User: What is the starting design, and how does it sit on its target?

Reply: It is a 121-residue nanobody, and the target is a polymer-forming cytoskeletal protein from Alphaproteobacteria. The predictions cannot place it on the target with confidence. Every structure and effect on binding here is a computational judgment, with nothing measured.

User: These are the sequences, each numbered sequentially, without an antibody numbering scheme.

Target: MKAVHGNLDGPLALDEDIALYGRVSGGATVRSGKRFILHGTIAGDLRVEKDARAVVRGTVAGRIYNDGGRVELFGMADAIASSSRDGVTIIDPAAHVLGGGKPRSAAPRRSGTRHLPL

Starting binder: EVQLVESGGGLVQPGGSLRLSCAASGSISDVISEAWYRQAPGKGRELVAGILLGVYTTYADSVKGRFTISRDNAKNTLYLQMNSLRPEDTAVYYCAFVTIDSLTGKYTTYWGQGTLVTVSS

Structure prediction before any mutation:
Amino acid sequence: MKAVHGNLDGPLALDEDIALYGRVSGGATVRSGKRFILHGTIAGDLRVEKDARAVVRGTVAGRIYNDGGRVELFGMADAIASSSRDGVTIIDPAAHVLGGGKPRSAAPRRSGTRHLPL
Amino acid sequence: EVQLVESGGGLVQPGGSLRLSCAASGSISDVISEAWYRQAPGKGRELVAGILLGVYTTYADSVKGRFTISRDNAKNTLYLQMNSLRPEDTAVYYCAFVTIDSLTGKYTTYWGQGTLVTVSS
């Protein structure tokens, strides 16, 4: 996994596995099949494509969109949303999300199966 | 213990302006976010505006360009300037501060009691 430091202007398309310790302005997208660990800051939105994985230990000053990947939030974000029922979103109890609590289990009317949209 | 006190609410005509204040009593350390939320009758509480890490501002789409969040560090007071008010802005407005415990990494949220804003002819 490549470690990236310093300040970058986005929007950044992450086409390789990255651990970011610096700052990205304008947001970022984790492309399908890639892994991303945020220790630093994204000033903007973070999008996680199908089969991508993001671990957010730092800050997303924006919205996290999970479009069918795996998102684990330990740090902070403005909000988290999911556009796919196939994605996995885990909000650690110690994480902070300004725009709301955990996703509602009652969005679609289904029995027996739960999905964690944000 | 931290107590947050909102003020500045009231009755205003459409197109009018209000400035909300949120004063914190007591010592506050390790604040990581400060925000205004609102709750209209029969609806859930929603984020209006926030400041993350003291520098990153965010606004609900419905208030962008009309509302401005700011902070006076000397007075330990959070503000919400509300311009071009509309009837749909009618709600109880709450301030919230979030602190982090540096030893455990756990967040604590402090809520104010709320101030009513009514936008009506």

What would you expect from Lys106Arg + Thr109Ser in the binder's CDR3?

Reply: Probably stronger binding, and this variant becomes the incumbent, the best design so far. A credible pose appears, though the mutated residues don't explain why. Binder Arg106 lies near the like-charged target Arg109, and binder Ser109 makes no consistent contact.

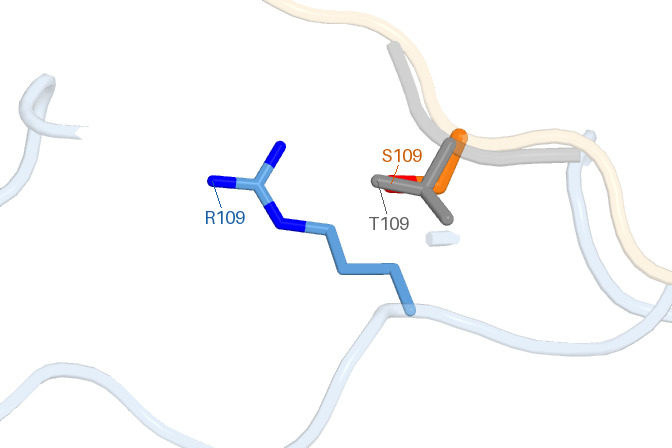
Binder Thr109Ser near target Arg109, with the old binder laid onto the new pose, the old side chain in gray, the new in orange and target residues in blue. The close-ups each come from a single predicted structure, whose polar contacts are dashed; the text follows the consensus of the predictions, so the two can differ.

User: Does Ile32Val + Tyr107Trp + Thr108Ile gain or lose affinity against the incumbent?

Reply: Neither; predicted affinity is about the same, so the incumbent stays. The pose shifts, but Val32 in CDR1 rests against target Met76 as isoleucine does. In CDR3, Trp107 keeps tyrosine's contact with Met76 while giving up target Ala95 and His96, and position 108 stays disengaged. Another large aromatic seems tolerable at 107 in this setting.

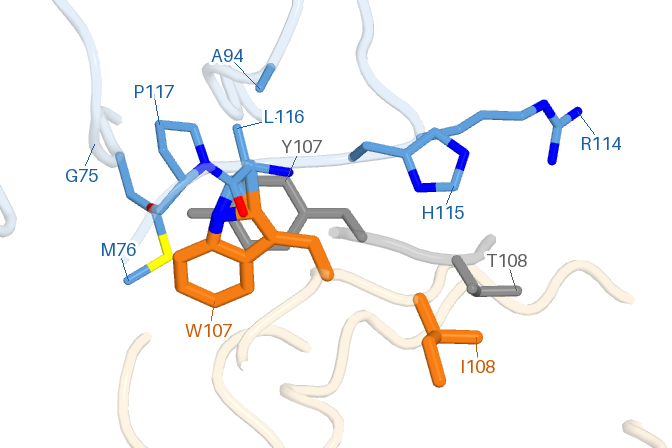
Binder Tyr107Trp + Thr108Ile, with target residues including Gly75, Met76 and Ala94.

User: With Ser33Tyr + Leu52Asn + Val98Tyr, would the complex be more or less stable?

Reply: Much less stable, by prediction, with no reliable pose. In the incumbent, Ser33 hydrogen-bonds to target His96, Val98 in CDR3 leans on that histidine, and Leu52 in CDR2 lies against target Met76 and Leu98. The tyrosines may crowd His96, while asparagine puts a polar group on a hydrophobic patch. Their effects can't be separated.

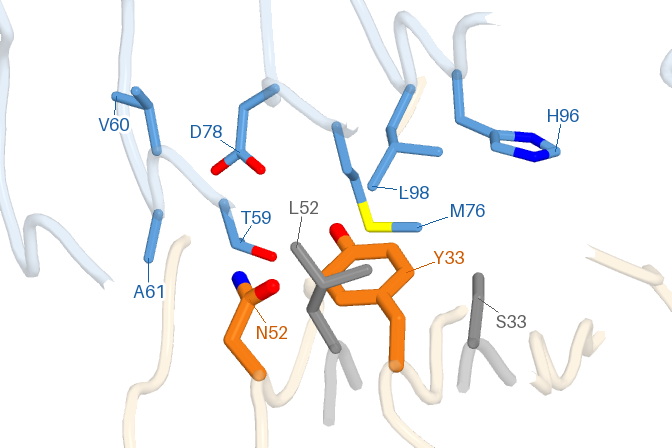
Binder Leu52Asn + Ser33Tyr, with target residues including Met76, His96 and Leu98.

User: Weaker or stronger: the binder with Ser33Asn + Tyr56Asn + Thr58Val?

Reply: Far weaker in the model, and its placement becomes uncertain. The incumbent's Tyr56 in CDR2 covers target Thr41, Ala43 and Ala61, a span asparagine is probably too short for. Valine has threonine's shape but cannot repeat Thr58's hydrogen bond to target Asp78. Asn33 also adds bulk beside target His96.

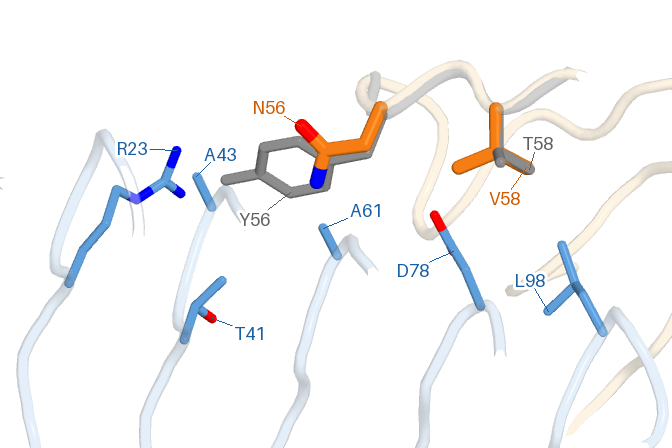
Binder Tyr56Asn + Thr58Val laid onto the incumbent's pose, with target Thr41, Ala43, Ala61 and Asp78 among the residues drawn.

User: Claim: the Thr58Arg + Tyr59Glu + Arg106Trp variant and the incumbent bind about equally. True or false?

Reply: False; the variant is predicted to bind far worse and finds no convincing pose. Tyr59 has no lasting target contact to lose, and Trp106 removes the like-charge pairing with target Arg109. Arginine at 58 could in principle pair with target Asp78, but may be too long for the spot where threonine sits against it.

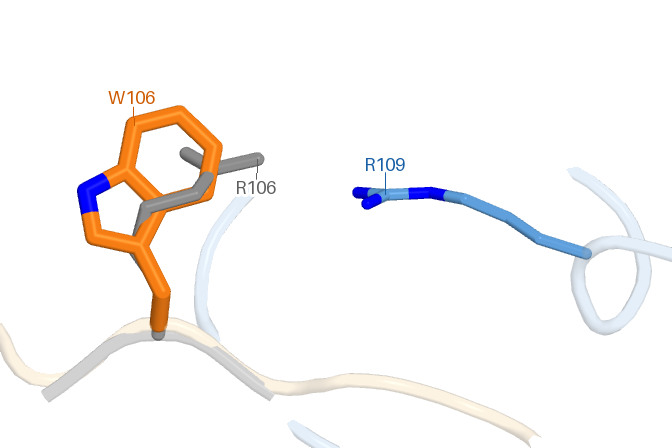
Binder Arg106Trp laid onto the incumbent's pose, near target Arg109.

User: What should I expect from Gly50Arg + Leu53Phe + Tyr59Phe, all in CDR2?

Reply: Likely weaker binding, with the pose again in doubt. The incumbent's Gly50 only grazes target Leu98, so arginine would bring a long, charged side chain toward a hydrophobic one. Leu53 nestles against target Thr59 and Met76, where a rigid ring may fit poorly. Position 59 of the binder has no stable contact to blame.

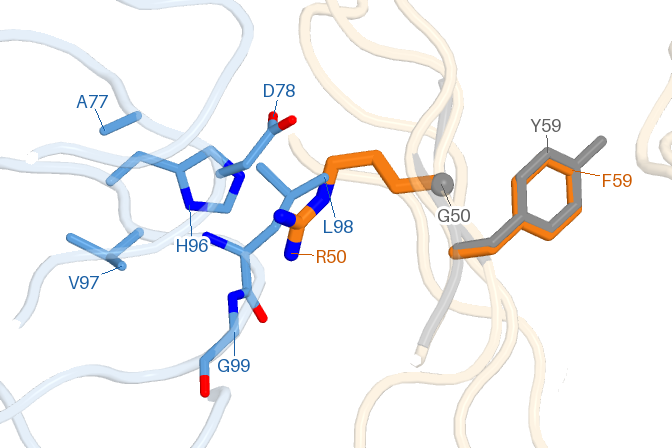
Binder Gly50Arg + Tyr59Phe laid onto the incumbent's pose, with target residues including Asp78, Leu98 and Gly99.

User: Is affinity gained or lost with Ile32Phe + Thr58Ala?

Reply: Lost, by a wide predicted margin, and no trustworthy pose remains. Phenylalanine may be too bulky where Ile32 meets target Met76. Alanine cannot hydrogen-bond to target Asp78, so suspicion again falls on replacing Thr58, though neither mutation is isolated.

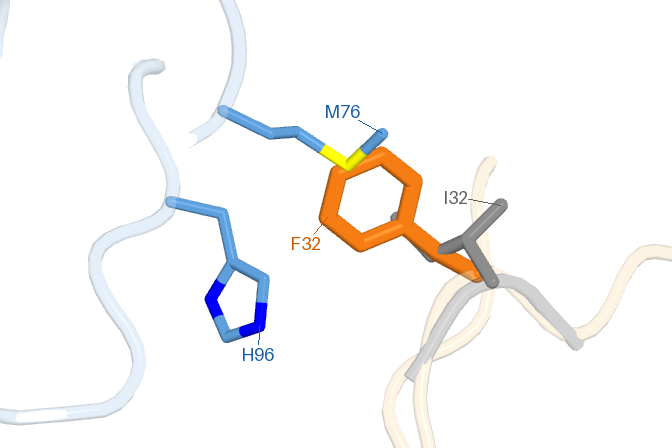
Binder Ile32Phe laid onto the incumbent's pose, beside target Met76 and His96.

User: Would Ser33Glu + Tyr107His make the complex more or less stable?

Reply: Much less stable, the model suggests, with no settled arrangement. Glutamate puts length and charge where little Ser33 meets target His96. Histidine is smaller and more polar than Tyr107, and probably covers target Met76, Ala95 and His96 less well.

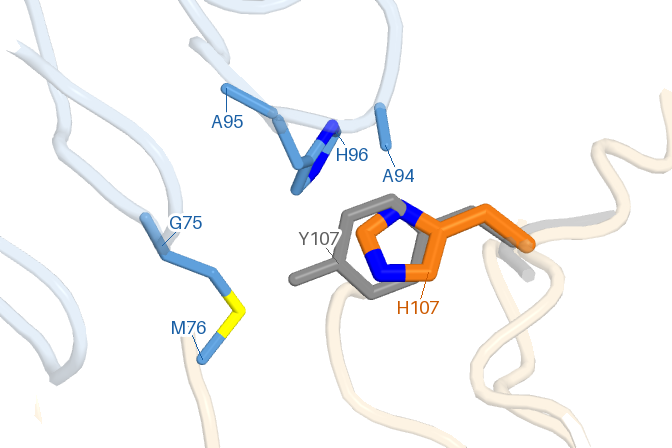
Binder Tyr107His laid onto the incumbent's pose, with target residues including Met76, Ala95 and His96.

User: Is the binder with Ser33Ala + Leu52Ile weaker or stronger?

Reply: Far stronger, as predicted, and it becomes the incumbent. The pose shifts. Position 33 gives up its hydrogen bond to target His96 and settles against Met76, suggesting that small size matters more there than the hydroxyl. Ile52 leaves Met76, keeps target Leu98 and adds Ala61 and Asp78.

Elsewhere, binder Ile32 reaches target Thr59, and Leu53 gains Thr41 and Ala61, while Tyr56 leaves Thr41 and Ala43 and Tyr107 leaves Ala95. These two modest mutations seem to reseat the interface, and the credit belongs to the pair.

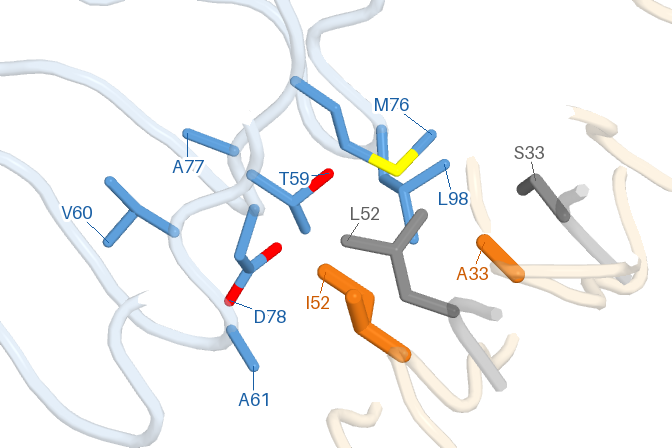
Binder Leu52Ile + Ser33Ala, with target residues including Ala61, Met76, Asp78 and Leu98.

User: True or false: Ile52Gln + Tyr107Leu binds about as well as this incumbent.

Reply: False; its computed binding is far worse, and it lacks a dependable pose. Glutamine brings a polar amide to Ile52's place between target Ala61, Asp78 and Leu98. The incumbent's Tyr107 now hydrogen-bonds to target Thr59 and the backbone of Gly58 while lying against Gly75, Met76 and His96. Leucine offers neither its ring nor its hydroxyl.

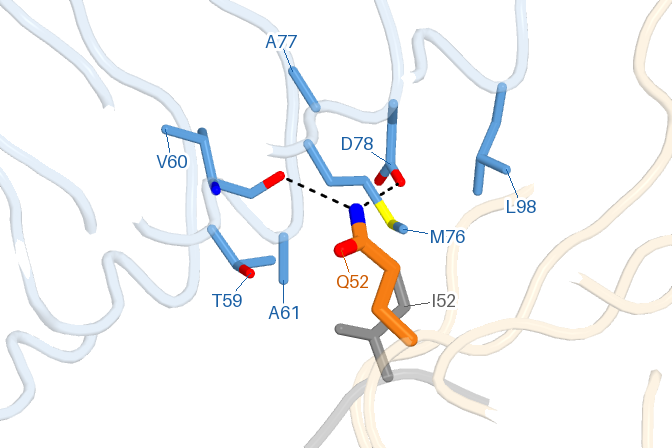
Binder Ile52Gln, with target residues including Ala61, Asp78 and Leu98.

User: What would you expect of Tyr56Phe + Tyr107Glu + Ser109Tyr?

Reply: Probably much weaker binding, as the model cannot seat it with any certainty. The incumbent's Tyr56 rests on target Ala61, Gly62 and Asp78 and hydrogen-bonds to that aspartate, which phenylalanine's side chain cannot do. Glu107 puts a charge where a ring covers target Met76. Tyr109 may be too large to repeat the hydrogen bond that Ser109 now makes to target His96.

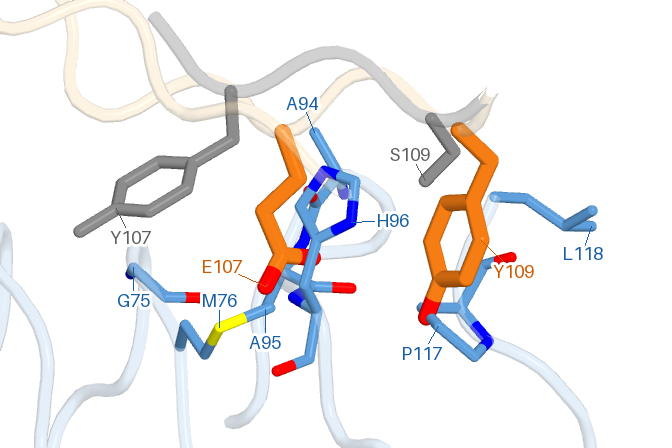
Binder Tyr107Glu + Ser109Tyr laid onto the incumbent's pose, with target residues including Gly75, Met76 and His96.

User: Does Leu53Tyr + Thr58Ser + Tyr107Leu gain or lose affinity?

Reply: It loses a great deal of predicted affinity, along with any clear pose. Tyrosine may crowd the place Leu53 occupies by target Thr41, Thr59 and Ala61. Serine keeps a hydroxyl for target Asp78 but lacks threonine's methyl group. Since Leu107 again removes the tyrosine ring and hydroxyl, this says little about Ser58 alone.

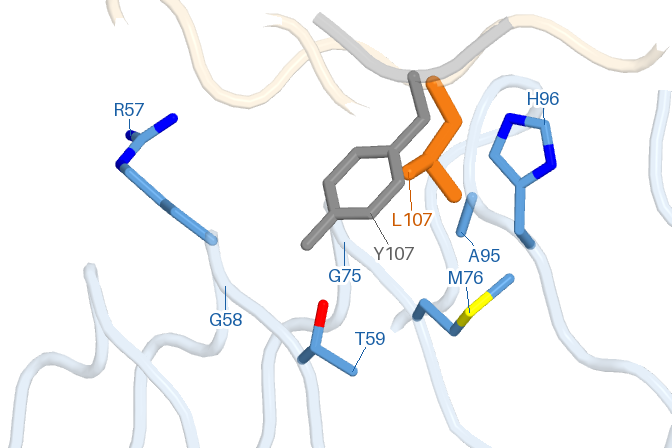
Binder Tyr107Leu laid onto the incumbent's pose, with target residues including Gly58, Thr59, Met76 and His96.

User: If Leu53Ala + Thr57Ile + Ile100Leu went in, would the complex be more or less stable?

Reply: More stable, according to the prediction, making this the incumbent. Ala53 gives up leucine's contacts with target Thr41 and Thr59 and just brushes Ala61. Position 57 stays out of steady contact, and Leu100 in CDR3 picks up a faint touch on target Thr59. These contacts don't explain the gain. The pose shifts, and Tyr107 now also hydrogen-bonds to the backbone of target Thr59, so a smaller residue 53 may let the binder settle better.

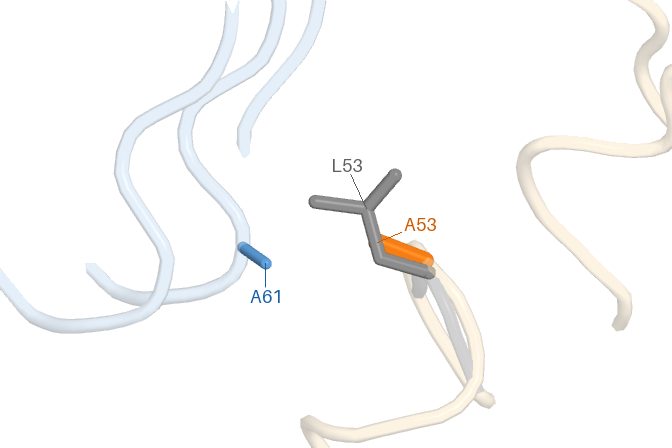
Binder Leu53Ala beside target Ala61, with the old binder laid onto the new pose.

User: Weaker or stronger with Thr104Asp + Tyr107Ile?

Reply: Predicted to be far weaker, with no well-defined pose. Thr104 in CDR3 has no persistent target contact, which makes position 107 the likelier cause. Isoleucine is hydrophobic, but cannot reproduce tyrosine's hydrogen bonds to target Gly58 and Thr59 or lay a flat ring across Gly75, Met76 and His96.

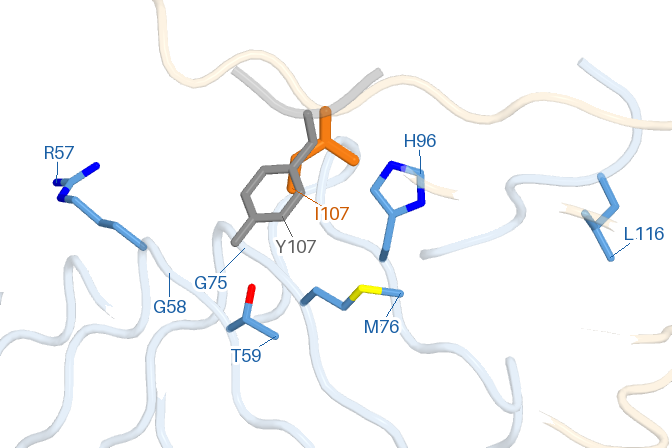
Binder Tyr107Ile, with target residues including Gly58, Thr59, Met76 and His96.

User: Claim: Ile52Leu + Ser109Gly matches the incumbent's binding. True or false?

Reply: False; modelled binding is far worse. The pose shifts, and Leu52 keeps target Ala61, Asp78 and Leu98 while adding Met76 and Ala77, so touching more residues is no guarantee of a better fit. Gly109 loses serine's hydrogen bond to target His96. Either mutation could be responsible.

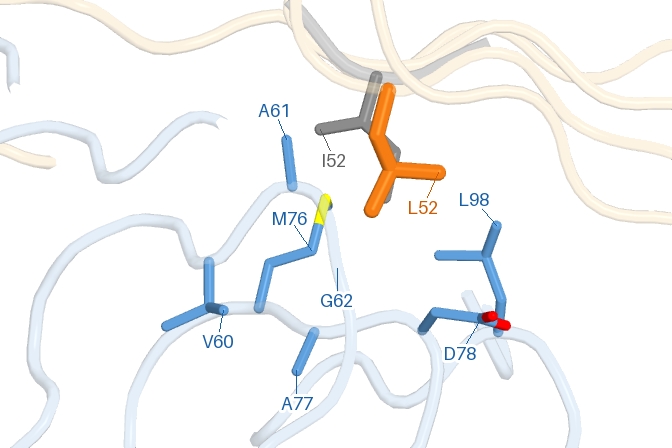
Binder Ile52Leu, with target residues including Ala61, Met76, Ala77, Asp78 and Leu98.

User: And what would you expect from Ile52Leu + Ser109Thr?

Reply: Likely much weaker binding. Leu52 meets the same target residues as isoleucine, and Thr109 preserves the hydrogen bond to target His96. Yet the pose shifts, and Tyr107 loses its bond to the backbone of target Thr59. Leu52 is shared with the previous variant, suggesting that isoleucine's branching close to the backbone suits this pose better, although both variants also alter position 109.

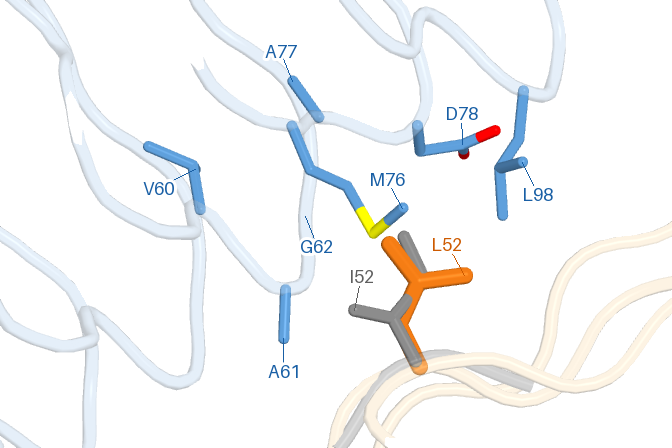
Binder Ile52Leu, with target residues including Ala61, Asp78 and Leu98.

User: Which design is best overall?

Reply: The one carrying Lys106Arg + Thr109Ser, then Ser33Ala + Leu52Ile, then Leu53Ala + Thr57Ile + Ile100Leu. It is predicted to bind far better than the start, with a confidently modelled interface.

Final binder: EVQLVESGGGLVQPGGSLRLSCAASGSISDVIAEAWYRQAPGKGRELVAGIIAGVYITYADSVKGRFTISRDNAKNTLYLQMNSLRPEDTAVYYCAFVTLDSLTGRYTSYWGQGTLVTVSS

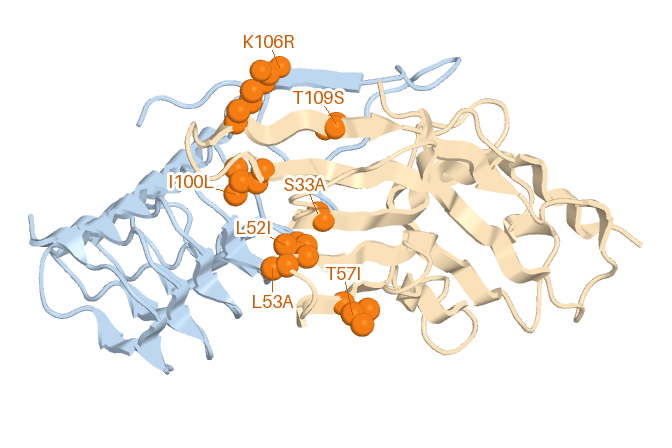
The whole final complex, with the target in pale blue, the binder in pale orange and side chains that differ from the start as orange spheres.

User: So what does this target want from a binder?

Reply: The predictions favor compact hydrophobic side chains around target Met76 and Leu98. Binder Ile32, Ala33 and Val98 meet Met76, while Ile52 fits between target Ala61, Asp78 and Leu98. The framework helps, with Leu47 against target Leu98 and Gly99, and Tyr37 hydrogen-bonded to that leucine's backbone.

They also favor well-placed hydroxyls: binder Tyr56 and Thr58 for target Asp78, Ser109 for target His96, and Tyr107 for target Gly58 and Thr59, its ring covering Gly75, Met76 and His96.

They argue against enlarging binder position 33, aromatics at 53, polar residues at 52 or a return to leucine there, replacing Thr58, and anything but a large aromatic at 107. Because the mutations come in groups, these preferences are inferences from patterns across variants.